Fitting a minibinder to the strands of an Enterococcus thioesterase family protein

How can a small helical protein grip a surface where greasy side chains lie among charges of both signs? That is the problem posed by this site on a thioesterase family protein from Enterococcus. Its strands display leucines that favor burial beside lysines and glutamates that need water or a polar partner. All structures and outcomes here are computed predictions, and none has been tested by experiment.

The target sequence is MRQKQFTVTKDLTAEKMGSGGLAVLATPAVVQMVENTCFEYLQEKQLDSTKTTVGVKFELVHLKPSKIGATITVEVDIELSQSGKTLFLFQCYEGNVVIAKGKHQRVEVKTADFLNQL

The starting binder, 67 residues long, is GGSAAGYDPEALLSFVRRNRRARPRASRALERWIKSGASKEEILDLIEFVFDDDPELMEEYKRVLNQ

Computed backbone of the complex, before any changes:
Amino acid sequence: MRQKQFTVTKDLTAEKMGSGGLAVLATPAVVQMVENTCFEYLQEKQLDSTKTTVGVKFELVHLKPSKIGATITVEVDIELSQSGKTLFLFQCYEGNVVIAKGKHQRVEVKTADFLNQL
Amino acid sequence: GGSAAGYDPEALLSFVRRNRRARPRASRALERWIKSGASKEEILDLIEFVFDDDPELMEEYKRVLNQ
């Protein structure tokens, strides 16, 4: 289990990111916060500097809005890891209130091989 | 056997338990999700995650899910 905190800045609002008309935490910003947390968690465990992970699936329910200045706590947990794939379950909190939850999948790749196949 | 979840959780759970020795961690995750009332779509997603490298086995699990 891994936690990371983020502050809702003006740049992370739906209005600024173009995902909506309101100056509240954008749904795509929540996706970025969760992906960053999952990525860092796996990268800290990675012993092979030629490898990284890429996101391949994301499922989110964004339950509650958050204001500029709010602190968002992202909590991620590895449900299953096999064959270079990791399935995360996540919840996001503002204080003790769950504001988002879902699942995220990442796949281990060799950086050079991945880039050569572009 | 449909249910509120859209599949027969007892039939699927029995199948998962009978076949768990090949993939014990995956089988435990499937059991947890079935027992917690996961939807058919969620179970399908987990089956596809677990068995994407074995299409024959994936289809066998899907057949049981769709019974």

From the binder's second helix, R32 forms a salt bridge with target E79, while W33 hydrogen-bonds to E79 and rests against L87 and K103. From the third helix, E42 pairs with target K103 and D45 with K57. Binder F49 nestles among L80, K85, T86, L87 and Q105, V50 makes a backbone hydrogen bond to Q82, and loop residue D52 pairs with K85. Each round mutates the best design so far, called the parent sequence, and is judged against it.

Would the E42D variant be predicted to bind less well than the parent sequence? No, it is predicted to bind better. Aspartate keeps the salt bridge to target K103, although it also sits near the like charge of E59. A shorter, less flexible acid may hold the lysine at a smaller entropic cost, but the contacts alone do not explain the gain. E42D is carried forward.

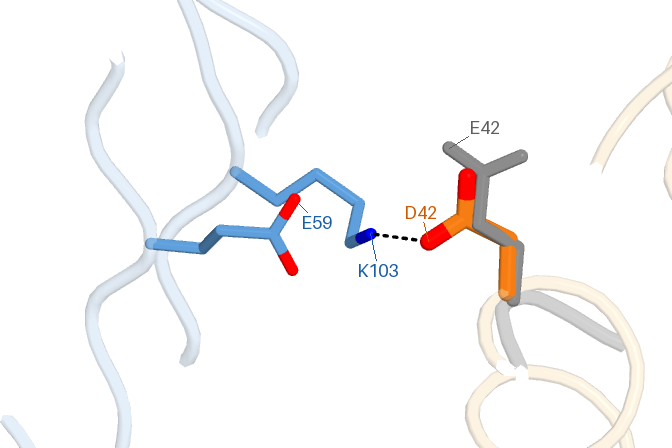
Binder mutation E42D beside target E59 and K103, with the old side chain gray, the new one orange and target residues blue. Only one of the repeated predictions is pictured each time, with dashes for its possible hydrogen bonds; the discussion ignores those that don't recur across predictions.

Where does F49L belong: stronger binder, weaker binder or no change? It is predicted to be a much weaker binder, with no reliable placement on the target. The parent's phenylalanine lies against target L80, Q82, K85, T86, L87 and Q105. Leucine is also hydrophobic, but it is smaller and lacks a flat ring, so the inference is that this patch needs a particular shape as well as a nonpolar partner. F49 stays.

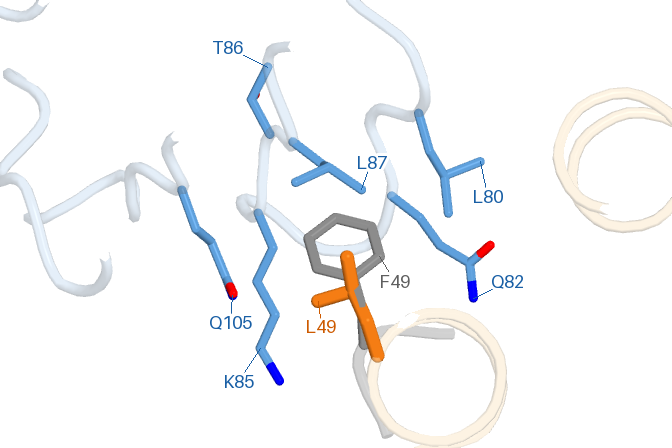
F49L with target L80, Q82, K85, T86, L87 and Q105.

Are D45K and V50S together tolerated without loss of affinity? No, predicted affinity falls sharply and the binding mode becomes uncertain. Lysine puts a positive charge where aspartate paired with target K57, with K103 also nearby. Serine makes position 50, whose backbone bonds to Q82, more polar and less inclined to form helix. Either could be responsible, and neither is kept.

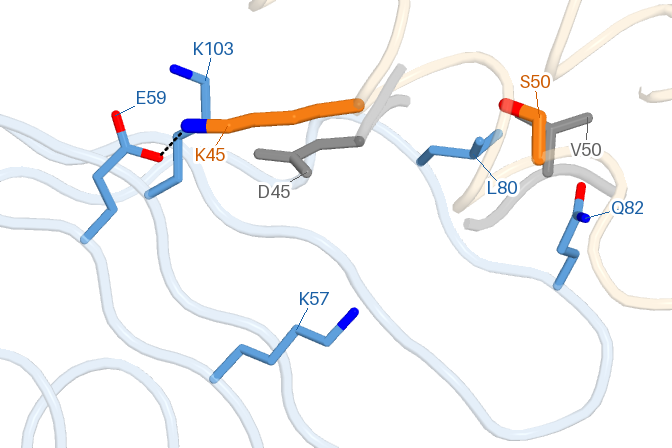
D45K and V50S with target K57, E59, L80, Q82 and K103.

Does binding survive V50A with Y61W intact? Yes, and it is predicted to improve. Alanine preserves the backbone hydrogen bond to target Q82, while position 61, in the fourth helix, has no lasting target contact before or after. Binder A29 loses its packing against target L80. Alanine may favor the helix and tryptophan may steady the fold, but their contributions cannot be separated. Both join the parent sequence.

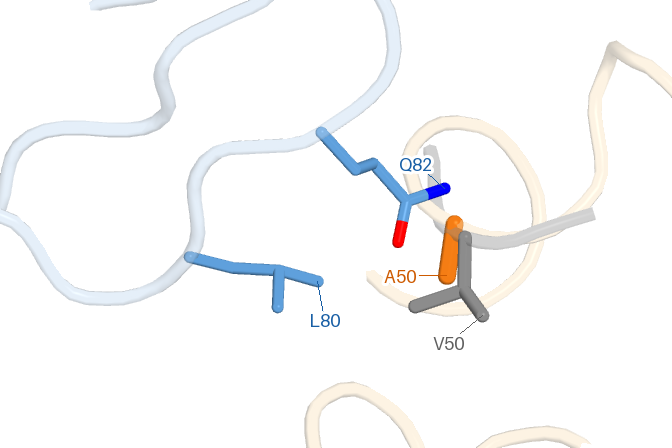
V50A with target L80 and Q82.

What is the expected outcome of A38K? Binding is probably unchanged. The alanine, in a binder loop, has no persistent contact with the target, and the longer lysine only grazes L89. A charged tip has little to offer a leucine and presumably stays in water. The mutation is not adopted.

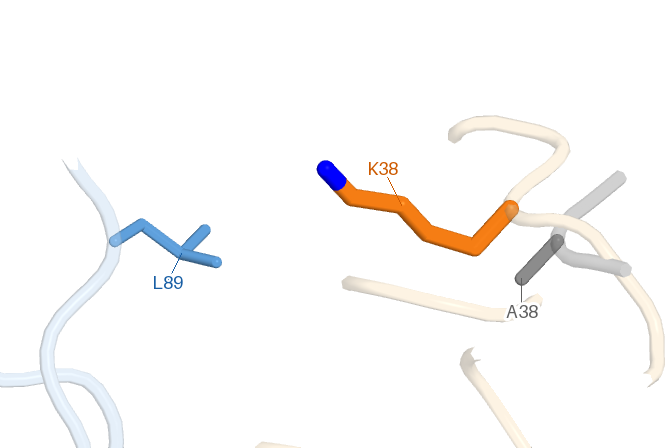
A38K with target L89.

How does D45Q rate as a modification? Most likely neutral for predicted binding. In this parent, the aspartate forms salt bridges with target K57 and K103 but lies close to the negative E59. Glutamine gives up those bridges, escapes the repulsion and hydrogen-bonds to E59. The losses and gains appear to cancel, and the parent sequence stands.

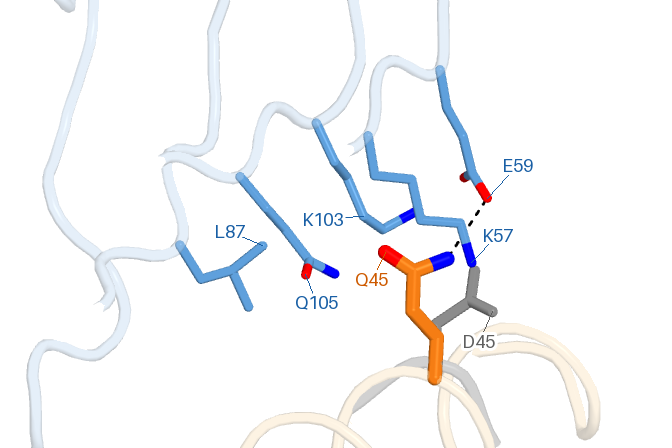
D45Q with target K57, E59, L87, K103 and Q105.

Would R25P be expected to bind less well than the parent sequence? No, about as well. The arginine, in the second helix, brushes target L80 and S81, and proline retains a light touch on L80. Proline often disrupts helices, but it can be accommodated near their beginnings, which may apply here. With nothing gained, R25 remains.

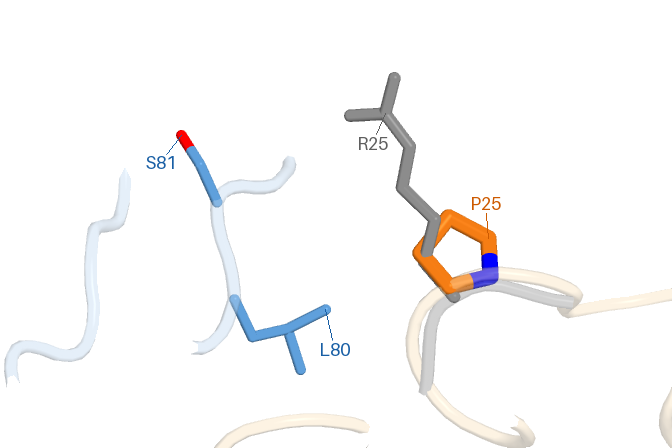
R25P with target L80 and S81.

Is W33Q with D45Q a stronger binder, a weaker one or no different? The prediction is no change. Glutamine 33 still lies against target E79 but loses tryptophan's hydrogen bond to it and the packing with L87, L89 and K103. Glutamine 45 trades its salt bridges for hydrogen bonds to E59 and K103.

Elsewhere, binder R25 gains a hydrogen bond to the backbone of target S81, binder A29 and L46 settle against L80, and D42 is no longer close to E59. These adjustments may compensate for the missing ring. Neither mutation is taken up.

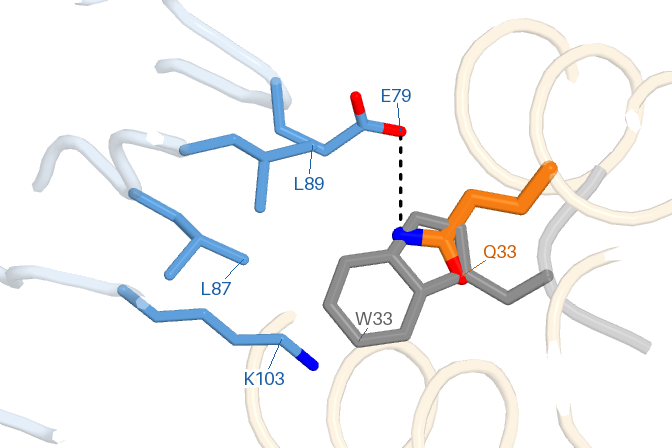
W33Q with target E79, L87, L89 and K103.

Is G2N with D45Q tolerated without loss of affinity? Yes, predicted affinity is about the same. Position 2, in a loop at the binder's N-terminus, makes no sustained target contact as glycine or asparagine. Q45 again exchanges the bridges to target K57 and K103 for a hydrogen bond to E59. The result resembles D45Q alone, and the parent is unchanged.

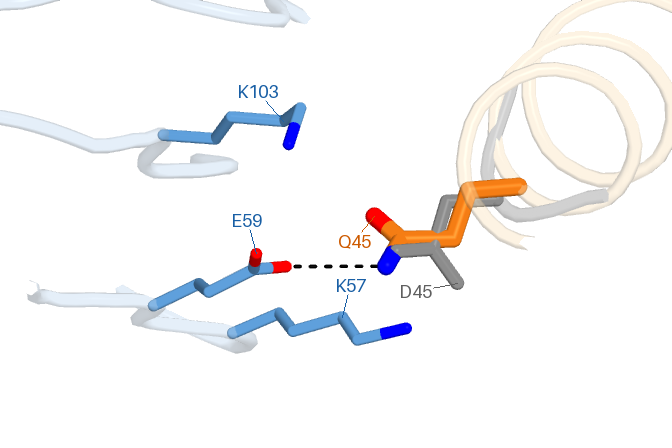
D45Q with target K57, E59 and K103.

Does binding come through F15L with D45Q intact? Yes, and the prediction improves. Q45 makes the same exchange, hydrogen-bonding to target E59, while position 15, in the first helix, stays off the interface with either side chain. Because D45Q alone is neutral on this parent, the comparison points to F15L, at least in the company of Q45. Leucine may suit the binder's own packing, though the target contacts cannot show this. Both mutations are carried forward.

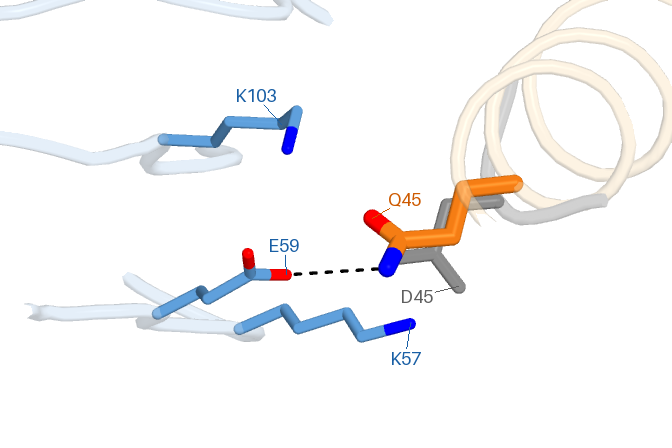
D45Q with target K57, E59 and K103.

What outcome is expected from F49Y with D53G? Probably greatly diminished binding, and the variant finds no dependable position on the target. Tyrosine adds a hydroxyl to the ring lying against target L80 and L87, where it may lack room or a partner. Glycine may loosen the loop in which D53 skims target S83. The two effects cannot be told apart, and both mutations are dropped.

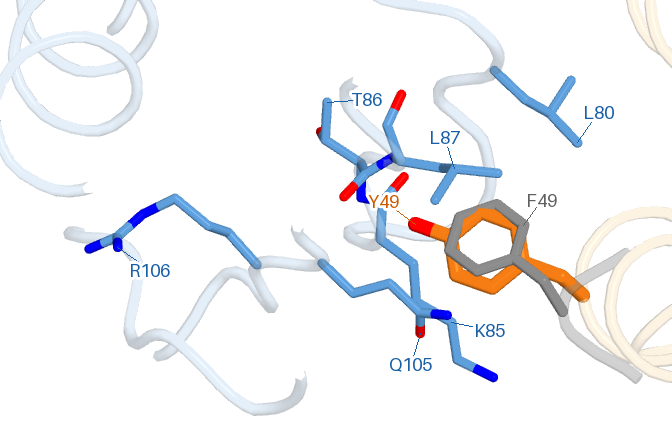
F49Y with target L80, K85, T86, L87, Q105 and R106.

How do R25M and A26D rate together? Most likely very harmful to predicted binding, leaving the docking unresolved. In the parent, both second-helix residues lightly touch target L80 and Q82, and R25 also reaches S81. The pair removes a positive charge and places a negative one near a leucine, where it could be costly to shield from water. Neither can be singled out, and the parent is retained.

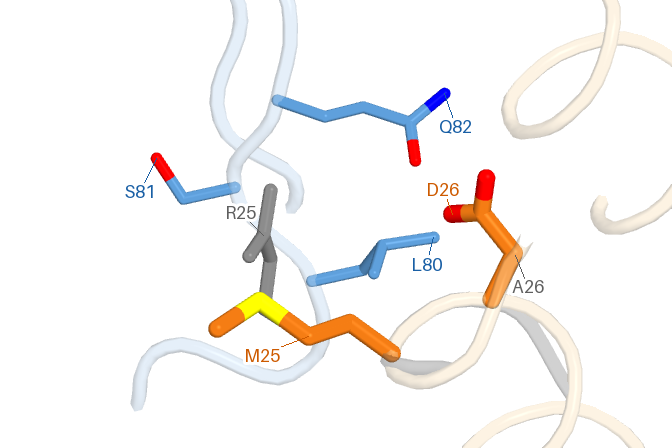
R25M and A26D, overlaid on the parent's pose, with target L80, S81 and Q82.

Would A29Y be predicted to bind less well than the parent sequence? Yes, far less well, with no well-defined complex. The alanine only just meets target E79, but slight contact need not mean spare room. A plausible reading is that the second helix runs too close to the strand here to admit tyrosine. A29 stays.

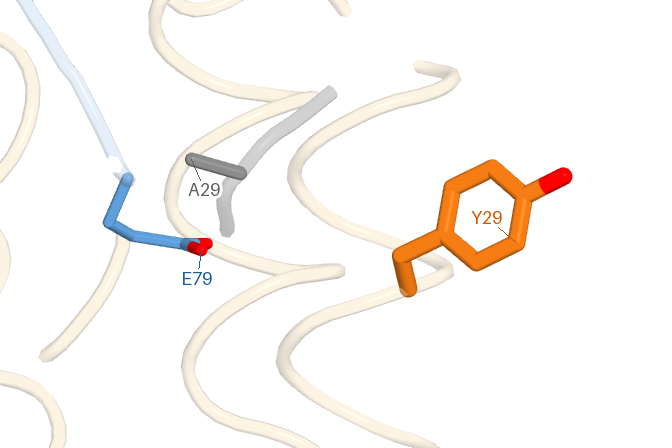
A29Y, overlaid on the parent's pose, with target E79.

Which bin takes A29G with F49M: stronger, weaker or unchanged? Much weaker, by prediction, and no convincing arrangement emerges. Glycine removes the methyl group beside target E79 and tends to destabilize helices. Methionine replaces the rigid ring against L80 and L87 with a flexible chain. The result agrees with the shape requirement inferred from F49L, although glycine could contribute. Both are discarded.

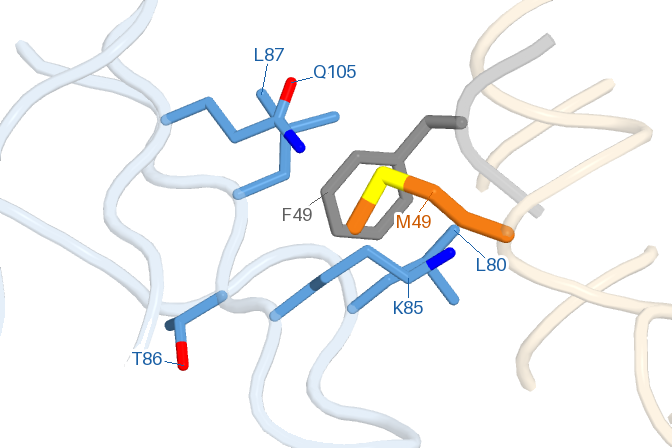
F49M with target L80, K85, T86, L87 and Q105.

Are R25Y and R32L tolerated without loss of affinity? No, much of the predicted affinity is lost, along with any clear binding mode. Leucine cannot make R32's salt bridge to target E79, and tyrosine sets a bulky ring where R25 brushes L80, S81 and Q82. Losing the bridge is a reasonable suspect, but this pair does not isolate it. Both arginines remain.

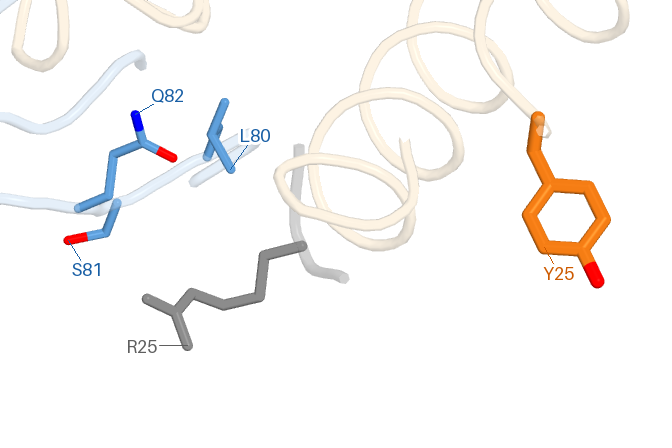
R25Y, overlaid on the parent's pose, with target L80, S81 and Q82.

Does binding survive F49V with A50W? No, it is predicted to weaken greatly, and the binder cannot be placed with assurance. Valine probably covers too little of the patch around target L80 and L87, while tryptophan may crowd the backbone hydrogen bond from position 50 to Q82. Either change could suffice, and neither is kept.

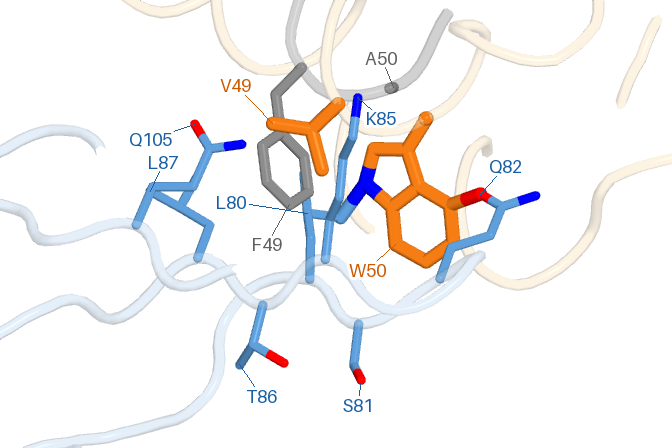
F49V and A50W with target L80, S81, Q82, K85, T86, L87 and Q105.

What is the expected outcome of R25L? Probably far poorer binding, with no trustworthy bound structure. Arginine's faint contacts with target L80, S81 and Q82 do not explain so large a loss. Nor is its charge always required, since proline is tolerated in an earlier parent. The difference could lie in the side chains or in the changed background. R25 stays, and the result cautions against blaming only A26D or R32L in the earlier pairs.

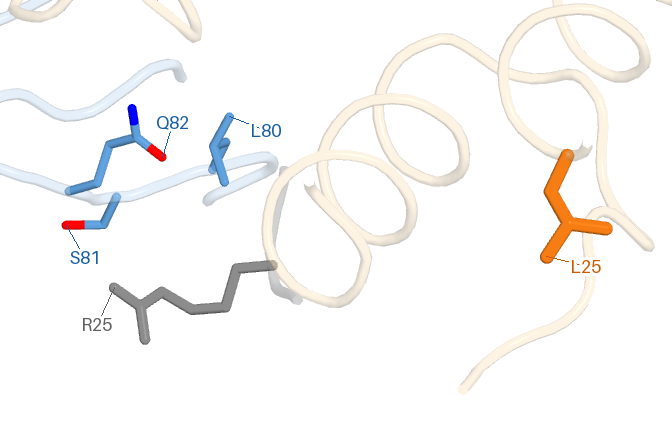
R25L, overlaid on the parent's pose, with target L80, S81 and Q82.

The best design overall carries F15L, E42D, D45Q, V50A and Y61W. It is predicted to bind far better than the start, and its interface is modelled with confidence.

Its sequence is GGSAAGYDPEALLSLVRRNRRARPRASRALERWIKSGASKEDILQLIEFAFDDDPELMEEWKRVLNQ

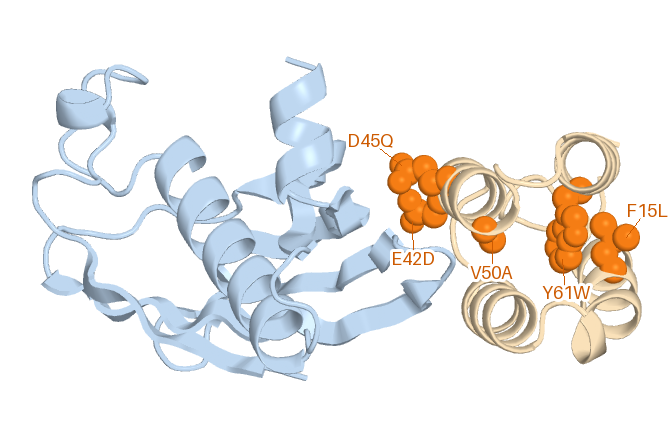
The final complex, with the target pale blue, the binder pale orange and side chains that differ from the start shown as orange spheres.

The predictions favor phenylalanine at binder position 49, lying against target L80, K85, T86, L87 and Q105, as every variant that replaces it fares much worse. Around that ring they favor polar partners for the target's charges: aspartate at 42 for K103, arginine at 32 for E79 and aspartate at 52 for K85, though the last two are never tested alone. Position 45 accepts either an acid facing the lysines or a glutamine bonding to E59. W33 covers L87 and L89, but can give way to glutamine alongside D45Q.

Alanine suits position 29 and also position 50, whose backbone bonds to Q82. The best design also has L15 and W61 away from the interface, each introduced with another mutation. The predictions argue against losing the ring at 49, adding bulk at 29 or putting leucine at 25, and they counsel caution over a positive charge at 45 and large hydrophobic side chains at 25 or 50.